The target is a CHRD domain-containing protein from Thermaceae.

Target sequence: MGVLSLVAWVVLALGQGGKKPEVYLAELAGQGLKGRAVVLVGSQGGLEVFVYLEGLRPGSGAYANHIHFNRGGNATCKEQNGDQILGLTSLVADANGRAVAYTRLPAASLPGGSTYVNVHANTPTPVGGTLACGDLQATEVRY

Starting binder sequence: SPEVDRAADEVLRRFDEFGDEILIAFAAGPDSPDAEEDQRRIRRARRELYRAIDDYDAAVERNR

Here is the predicted structure of the unmutated complex.
Amino acid sequence: MGVLSLVAWVVLALGQGGKKPEVYLAELAGQGLKGRAVVLVGSQGGLEVFVYLEGLRPGSGAYANHIHFNRGGNATCKEQNGDQILGLTSLVADANGRAVAYTRLPAASLPGGSTYVNVHANTPTPVGGTLACGDLQATEVRY
Amino acid sequence: SPEVDRAADEVLRRFDEFGDEILIAFAAGPDSPDAEEDQRRIRRARRELYRAIDDYDAAVERNR
Repeated sequence: MGVLSLVAWVVLALGQGGKKPEVYLAELAGQGLKGRAVVLVGSQGGLEVFVYLEGLRPGSGAYANHIHFNRGGNATCKEQNGDQILGLTSLVADANGRAVAYTRLPAASLPGGSTYVNVHANTPTPVGGTLACGDLQATEVRY
Repeated sequence: SPEVDRAADEVLRRFDEFGDEILIAFAAGPDSPDAEEDQRRIRRARRELYRAIDDYDAAVERNR
């Protein structure tokens, strides 16, 4: 029994009884910023998204942030190839250059395939370039 | 505002604790004998984070 046979067995078992992931994590990094995003999938659908970021210029205003995806299911932080988004609550930099945002998306689901979180520069319209990003990793964590 | 700053610090602390509980559960794995306790810890940390966020929002509104 080779490696391919073991993979085929695991795939069949997951296909019969697997649930969608309940928790996704991203580590956010870029331009001296760092943070984390947590995505919780509700048992009745919908998403709860928490984003934390530090290293922002103190008191510097609001930063747009999004979950990015694409039709191909291959969106990554490195490639910046997610042309579709789920909008998140803006990150507002406090006096210490930190921000936390919380978003409920009761009608949304994460697309299949890979997705990533961007935090965008707070330039005037349109939304600025990516300051920090990270790929969302599915976990087997239940909550 | 000092009140807003304290509330923001509490949100960040609670987020950090919430993330830590998720990472602990992830390291233990889905078949751990501690899985149910890990789930309860995550749910508690989530509730405490929501409370801290509500407190922060209220502090911001009071100091607008």

All structures and binding changes described here were predicted by computation, and none was measured.

For the Ala8→Leu mutant, the interface was predicted to bind better than that of the starting design. Ala8, on the binder's first helix, had only grazed target Asp94, whereas leucine reached far enough to rest against it. The longer side chain probably filled space that a methyl group left empty. Leu8 was carried forward.

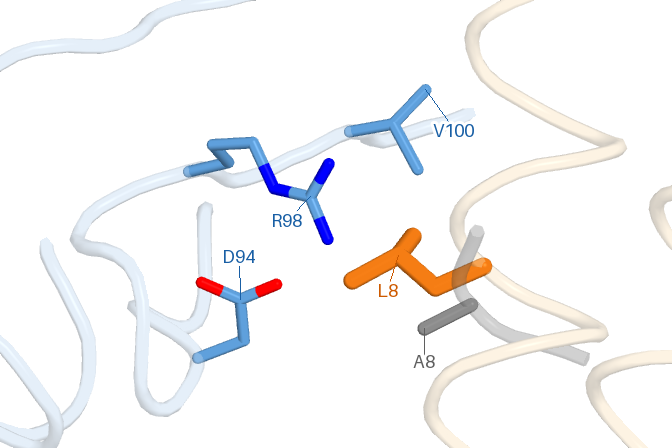
Ala8→Leu beside target Asp94, Arg98 and Val100, with the old side chain in gray, the new one in orange and target residues in blue. Each close-up shows one of several predicted models, with close polar atoms joined by dashes; the text counts only contacts that most of the models share.

Engineered into the best design so far, Tyr50→Lys greatly tightened predicted binding. On the second helix, the tyrosine had hydrogen-bonded to target Glu48 and Tyr102 and lain against target Phe50 and Tyr102. Lysine kept only the packing with Tyr102, but binder Leu8 now also reached target Arg98 and Val100. Removing the bulky ring may have let the binder settle better as a whole, outweighing the lost hydrogen bonds. Lys50 was kept.

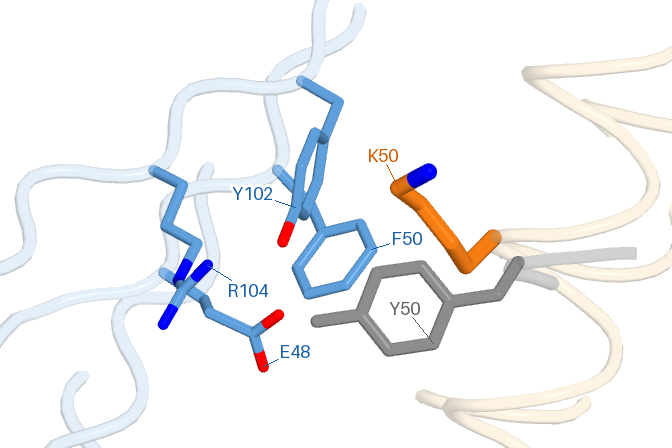
Tyr50→Lys with target Glu48, Phe50 and Tyr102.

The Phe15→Thr mutant was computed to bind far less tightly than the best design so far. From the first helix, the phenyl ring had covered target Val38, Phe50, Val51 and Tyr52, a hydrophobic patch on the strands. Threonine met only target Tyr52 and Val100, the pose shifted, and binder Leu8 lost target Arg98 and Val100. A small polar side chain apparently could not anchor the helix on this patch, and Phe15 stayed.

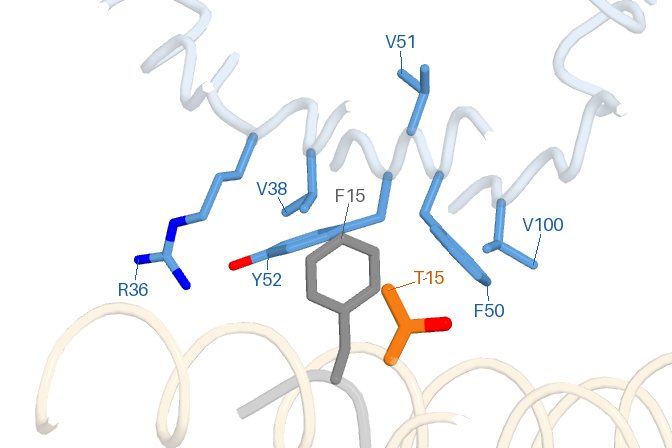
Phe15→Thr among target Val38, Phe50, Val51, Tyr52 and Val100.

With Arg46→Tyr, the modelled interface bound much worse. This second-helix arginine had lain along target Leu40 and Phe50 while forming a salt bridge with target Glu48. Tyrosine touched the same residues but offered Glu48 only a neutral hydrogen bond. Binder Lys50 picked up a salt bridge to that glutamate without rescuing the design, which suggested that the charge was most useful when delivered from position 46. The arginine was retained.

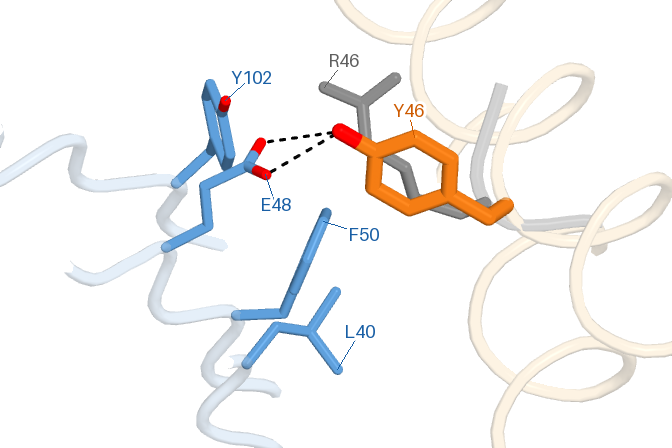
Arg46→Tyr facing target Leu40, Glu48 and Phe50.

Introduced into the best design so far, Phe26→Glu left predicted binding about the same. Near the end of the first helix, phenylalanine had contacted target Leu12 and Val141. Glutamate lay against target Leu12 and Thr139 and hydrogen-bonded to the backbone of target Glu140. This loop region seemed to accept a polar contact in exchange for a hydrophobic one. The mutation was not carried forward.

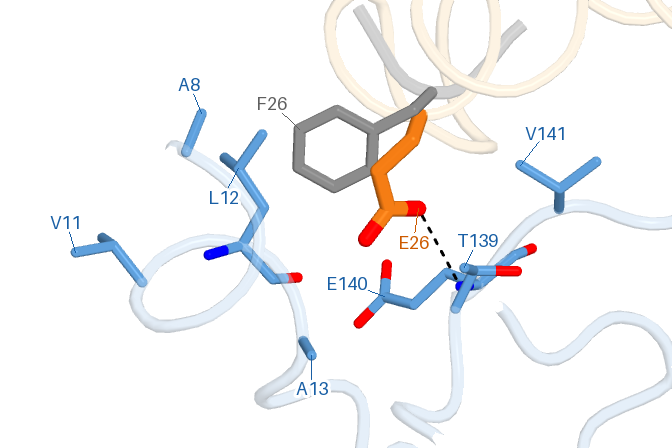
Phe26→Glu near target Leu12, Thr139, Glu140 and Val141.

The double mutant Val11→Leu and Leu12→Ala was predicted to bind less tightly than the best design so far. On the first helix, position 11 touched target Val100 with either side chain, while the shortened position 12 kept target Tyr52 but lost target Arg98. Binder Leu8, Phe15 and Arg46 also gave up some packing. Lost reach at position 12 was a plausible cause, although neither mutation was tested alone. Both were dropped.

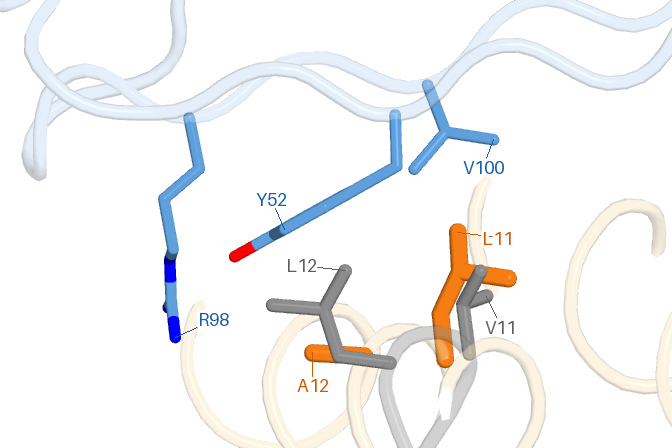
Val11→Leu and Leu12→Ala with target Tyr52, Arg98 and Val100.

For the Glu61→Ala mutant, the computed interface bound about as well as before. Position 61, near the end of the second helix, made no lasting contact with the target as either residue, so removing its charge presumably changed little that the target could sense. Glu61 was left in place.

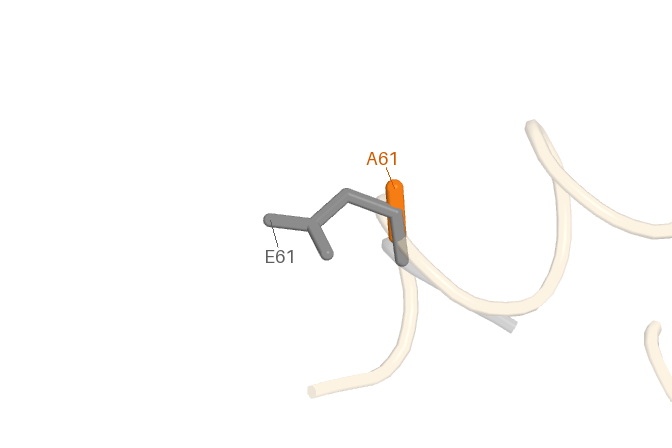
Glu61→Ala, with no target residue near enough to be drawn.

Placed in the best design so far, Ile42→Ser greatly loosened predicted binding. The second-helix isoleucine had rested against target Tyr143. The serine mutant could not be positioned reliably on the target, so its contacts could not explain the result. Isoleucine may have supported the packing between the binder's helices as well as the interface, but that remained conjecture. Ile42 was kept.

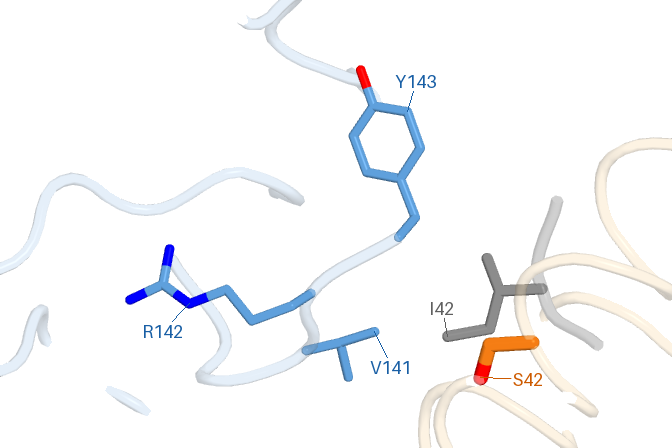
Ile42→Ser with target Val141, Arg142 and Tyr143.

The mutant combining Leu8→Met and Leu12→Lys was predicted to bind more tightly than the best design so far. On the first helix, Met8 kept target Arg98 and Val100 and exchanged target Asp94 for Ala99, while Lys12 kept target Tyr52 and let go of Arg98. Binder Asp5 also gained a hydrogen bond to target Asn96 and no longer sat close to the like charge of Asp94. Flexible, unbranched side chains may have seated this end of the helix better, though the credit could not be divided between them. Both mutations were carried forward.

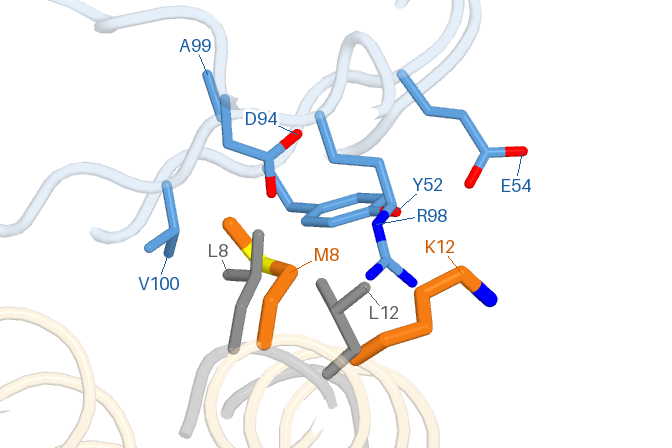
Leu8→Met and Leu12→Lys beside target Tyr52, Asp94, Arg98, Ala99 and Val100.

With Asp5→His and Phe26→Thr together, the modelled interface bound much as before. At the start of the first helix, histidine preserved the hydrogen bond to target Asn96. At the other end, threonine only brushed target Thr139 and Val141, where phenylalanine had made fuller contact. As with the earlier glutamate, the ring at position 26 appeared dispensable. Neither mutation was adopted.

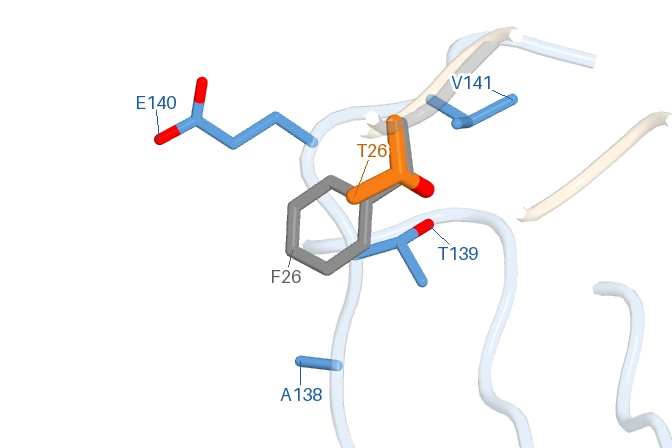
Phe26→Thr alongside target Ala138, Thr139, Glu140 and Val141.

Built into the best design so far, Asp20→Tyr and Ala25→Phe weakened predicted binding. On the first helix, Asp20 had made a glancing contact with target Arg36, and tyrosine found no steady partner. Phe25 extended the alanine's contact with target Val141 to include Arg142, but binder Phe26 lost its hold on Val141. The new ring at position 25 may have crowded this target loop, although a cost from Tyr20 could not be excluded. Both were discarded.

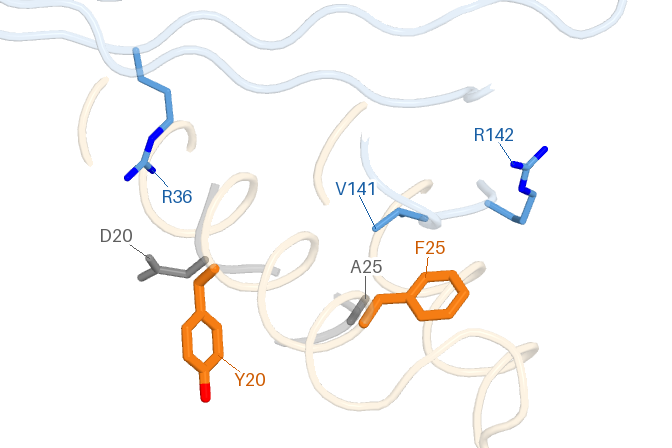
Asp20→Tyr and Ala25→Phe with target Arg36, Val141 and Arg142.

The Asp9→Ile mutant was computed to bind about as tightly as the best design so far. The first-helix aspartate had formed a salt bridge with target Arg98, which isoleucine merely skimmed. Salt bridges open to water often contribute little, because both charges are already well solvated when apart, and that may have applied here. Asp9 remained.

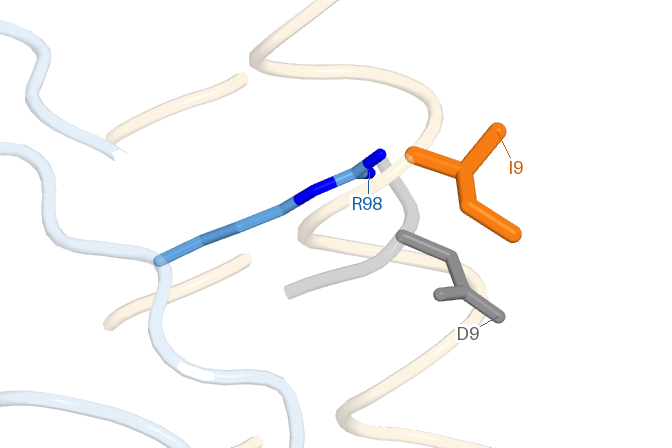
Asp9→Ile next to target Arg98.

For the Ile22→Asp mutant, the interface was predicted to bind far worse. This first-helix isoleucine had nestled among target Val23, Leu25 and Val38. Aspartate held no stable contact, and the binder shifted its pose. Salt bridges appeared between binder Asp5 and target Arg98 and between binder Lys12 and target Glu54, but did not compensate. The likely lesson was that a carboxylate is costly to bury against aliphatic side chains, which cannot replace its water. Ile22 was retained.

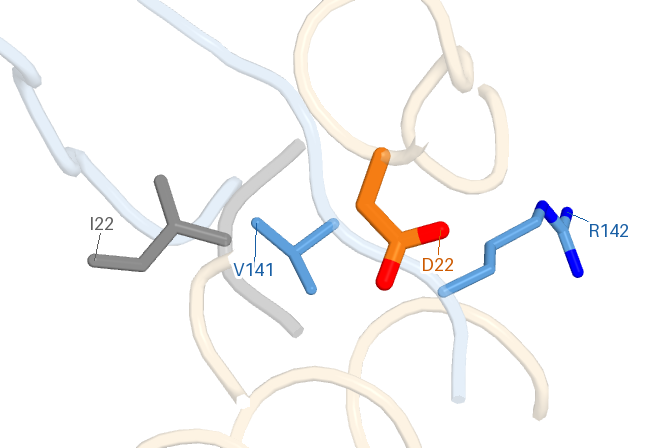
Ile22→Asp, with the old binder laid onto the new pose and target Val141 and Arg142 drawn.

Added to the best design so far, Asp20→Trp and Lys50→Leu roughly preserved predicted binding. On the first helix, Trp20 lost the faint contact with target Arg36 and found no other. On the second, Leu50 kept target Tyr102 and added target Phe50, while binder Arg46 lost Phe50 and binder Ile53 lost both rings. Packing seemed to have been redistributed, and the result suggested that the earlier gain at position 50 owed more to removing tyrosine than to adding a charge. Neither mutation was kept.

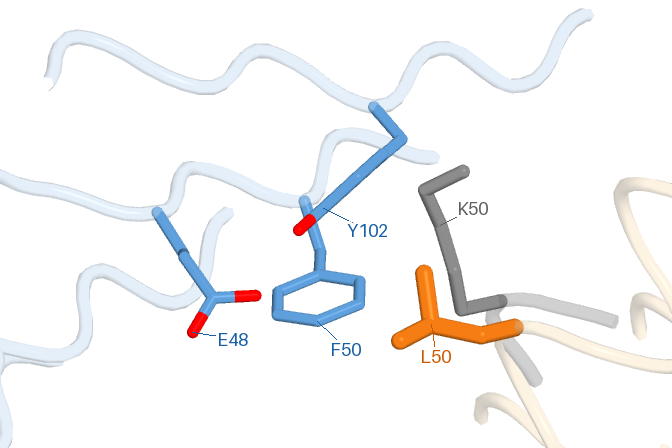
Lys50→Leu with target Glu48, Phe50 and Tyr102.

The Arg43→Phe mutant was expected to bind about as tightly as the best design so far. Both side chains leaned on target Tyr143 from the second helix. A guanidinium group and a phenyl ring each offer a flat face to an aromatic neighbour, which may explain why they were interchangeable. Arg43 stayed.

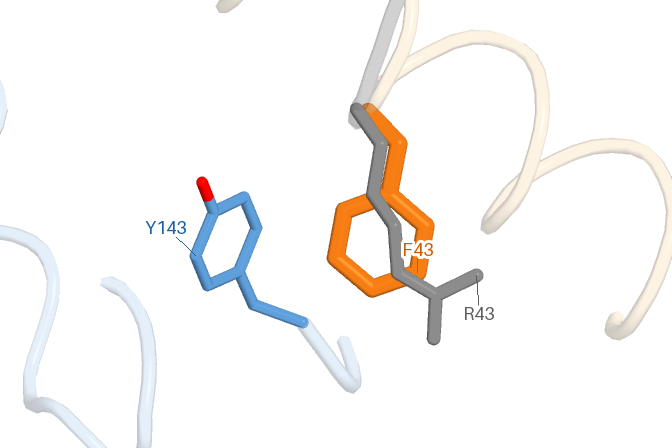
Arg43→Phe against target Tyr143.

With Lys12→Arg and Leu23→Gln, the modelled interface bound essentially no differently. On the first helix, Arg12 kept target Tyr52 and added a salt bridge to target Glu54, while position 23 traded a light touch on target Arg36 for one on target Leu25. Binder Phe15 and Phe26 also adjusted their contacts. Any benefit from the new charge pair was apparently small or offset, and the mutations were not adopted.

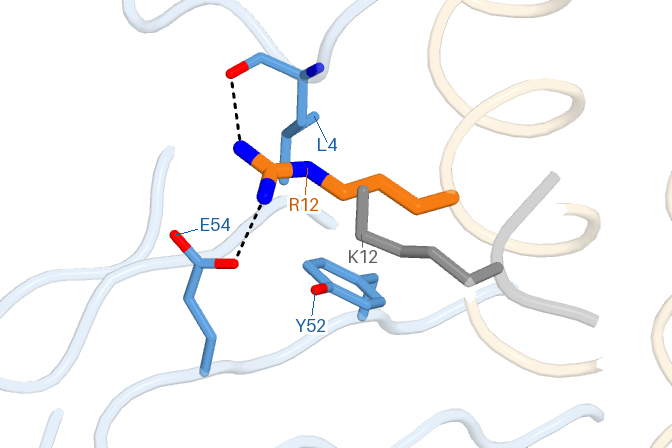
Lys12→Arg near target Leu4, Tyr52 and Glu54.

The best design overall was the one reached with Leu8→Met and Leu12→Lys. Relative to the start it carried Ala8→Met, Leu12→Lys and Tyr50→Lys, and it was predicted to bind far better, with a confidently modelled interface.

Final binder sequence: SPEVDRAMDEVKRRFDEFGDEILIAFAAGPDSPDAEEDQRRIRRARRELKRAIDDYDAAVERNR

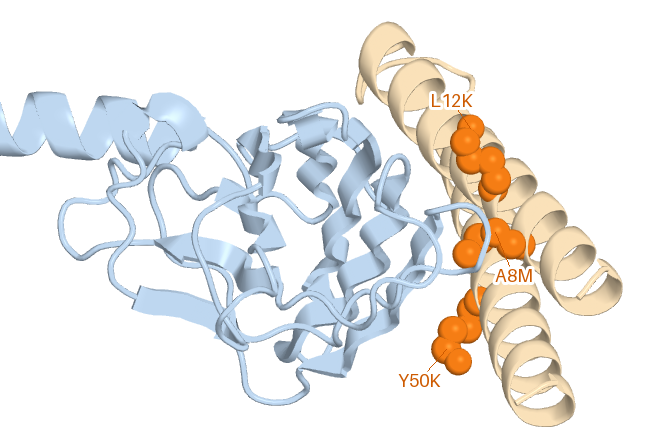
The whole final complex, with the target in pale blue, the binder in pale orange and the side chains that differ from the start as orange spheres.

Taken together, the predictions favored a binder that covered the target's hydrophobic strands, with a large aromatic residue at position 15 over target Phe50 and Tyr52 and an aliphatic one at position 22 against target Val23, Leu25 and Val38. They also favored arginine at binder position 46, paired with target Glu48, and isoleucine at position 42, although the reason for the latter was uncertain. Around these anchors, they preferred a long nonpolar side chain at binder position 8, near target Arg98 and Val100, and lysine or leucine over tyrosine at position 50, beside target Tyr102. A long side chain at binder position 12, reaching target Tyr52, also seemed suitable, though it was only ever varied alongside another mutation.

Binder positions 5, 9, 23, 26, 43 and 61 tolerated the substitutions tried without predicted gain. The changes to avoid, by these predictions, were small polar or charged residues at binder positions 15, 22 and 42, tyrosine at 46 or 50 and, more tentatively, alanine at 12 or a bulky ring at 25.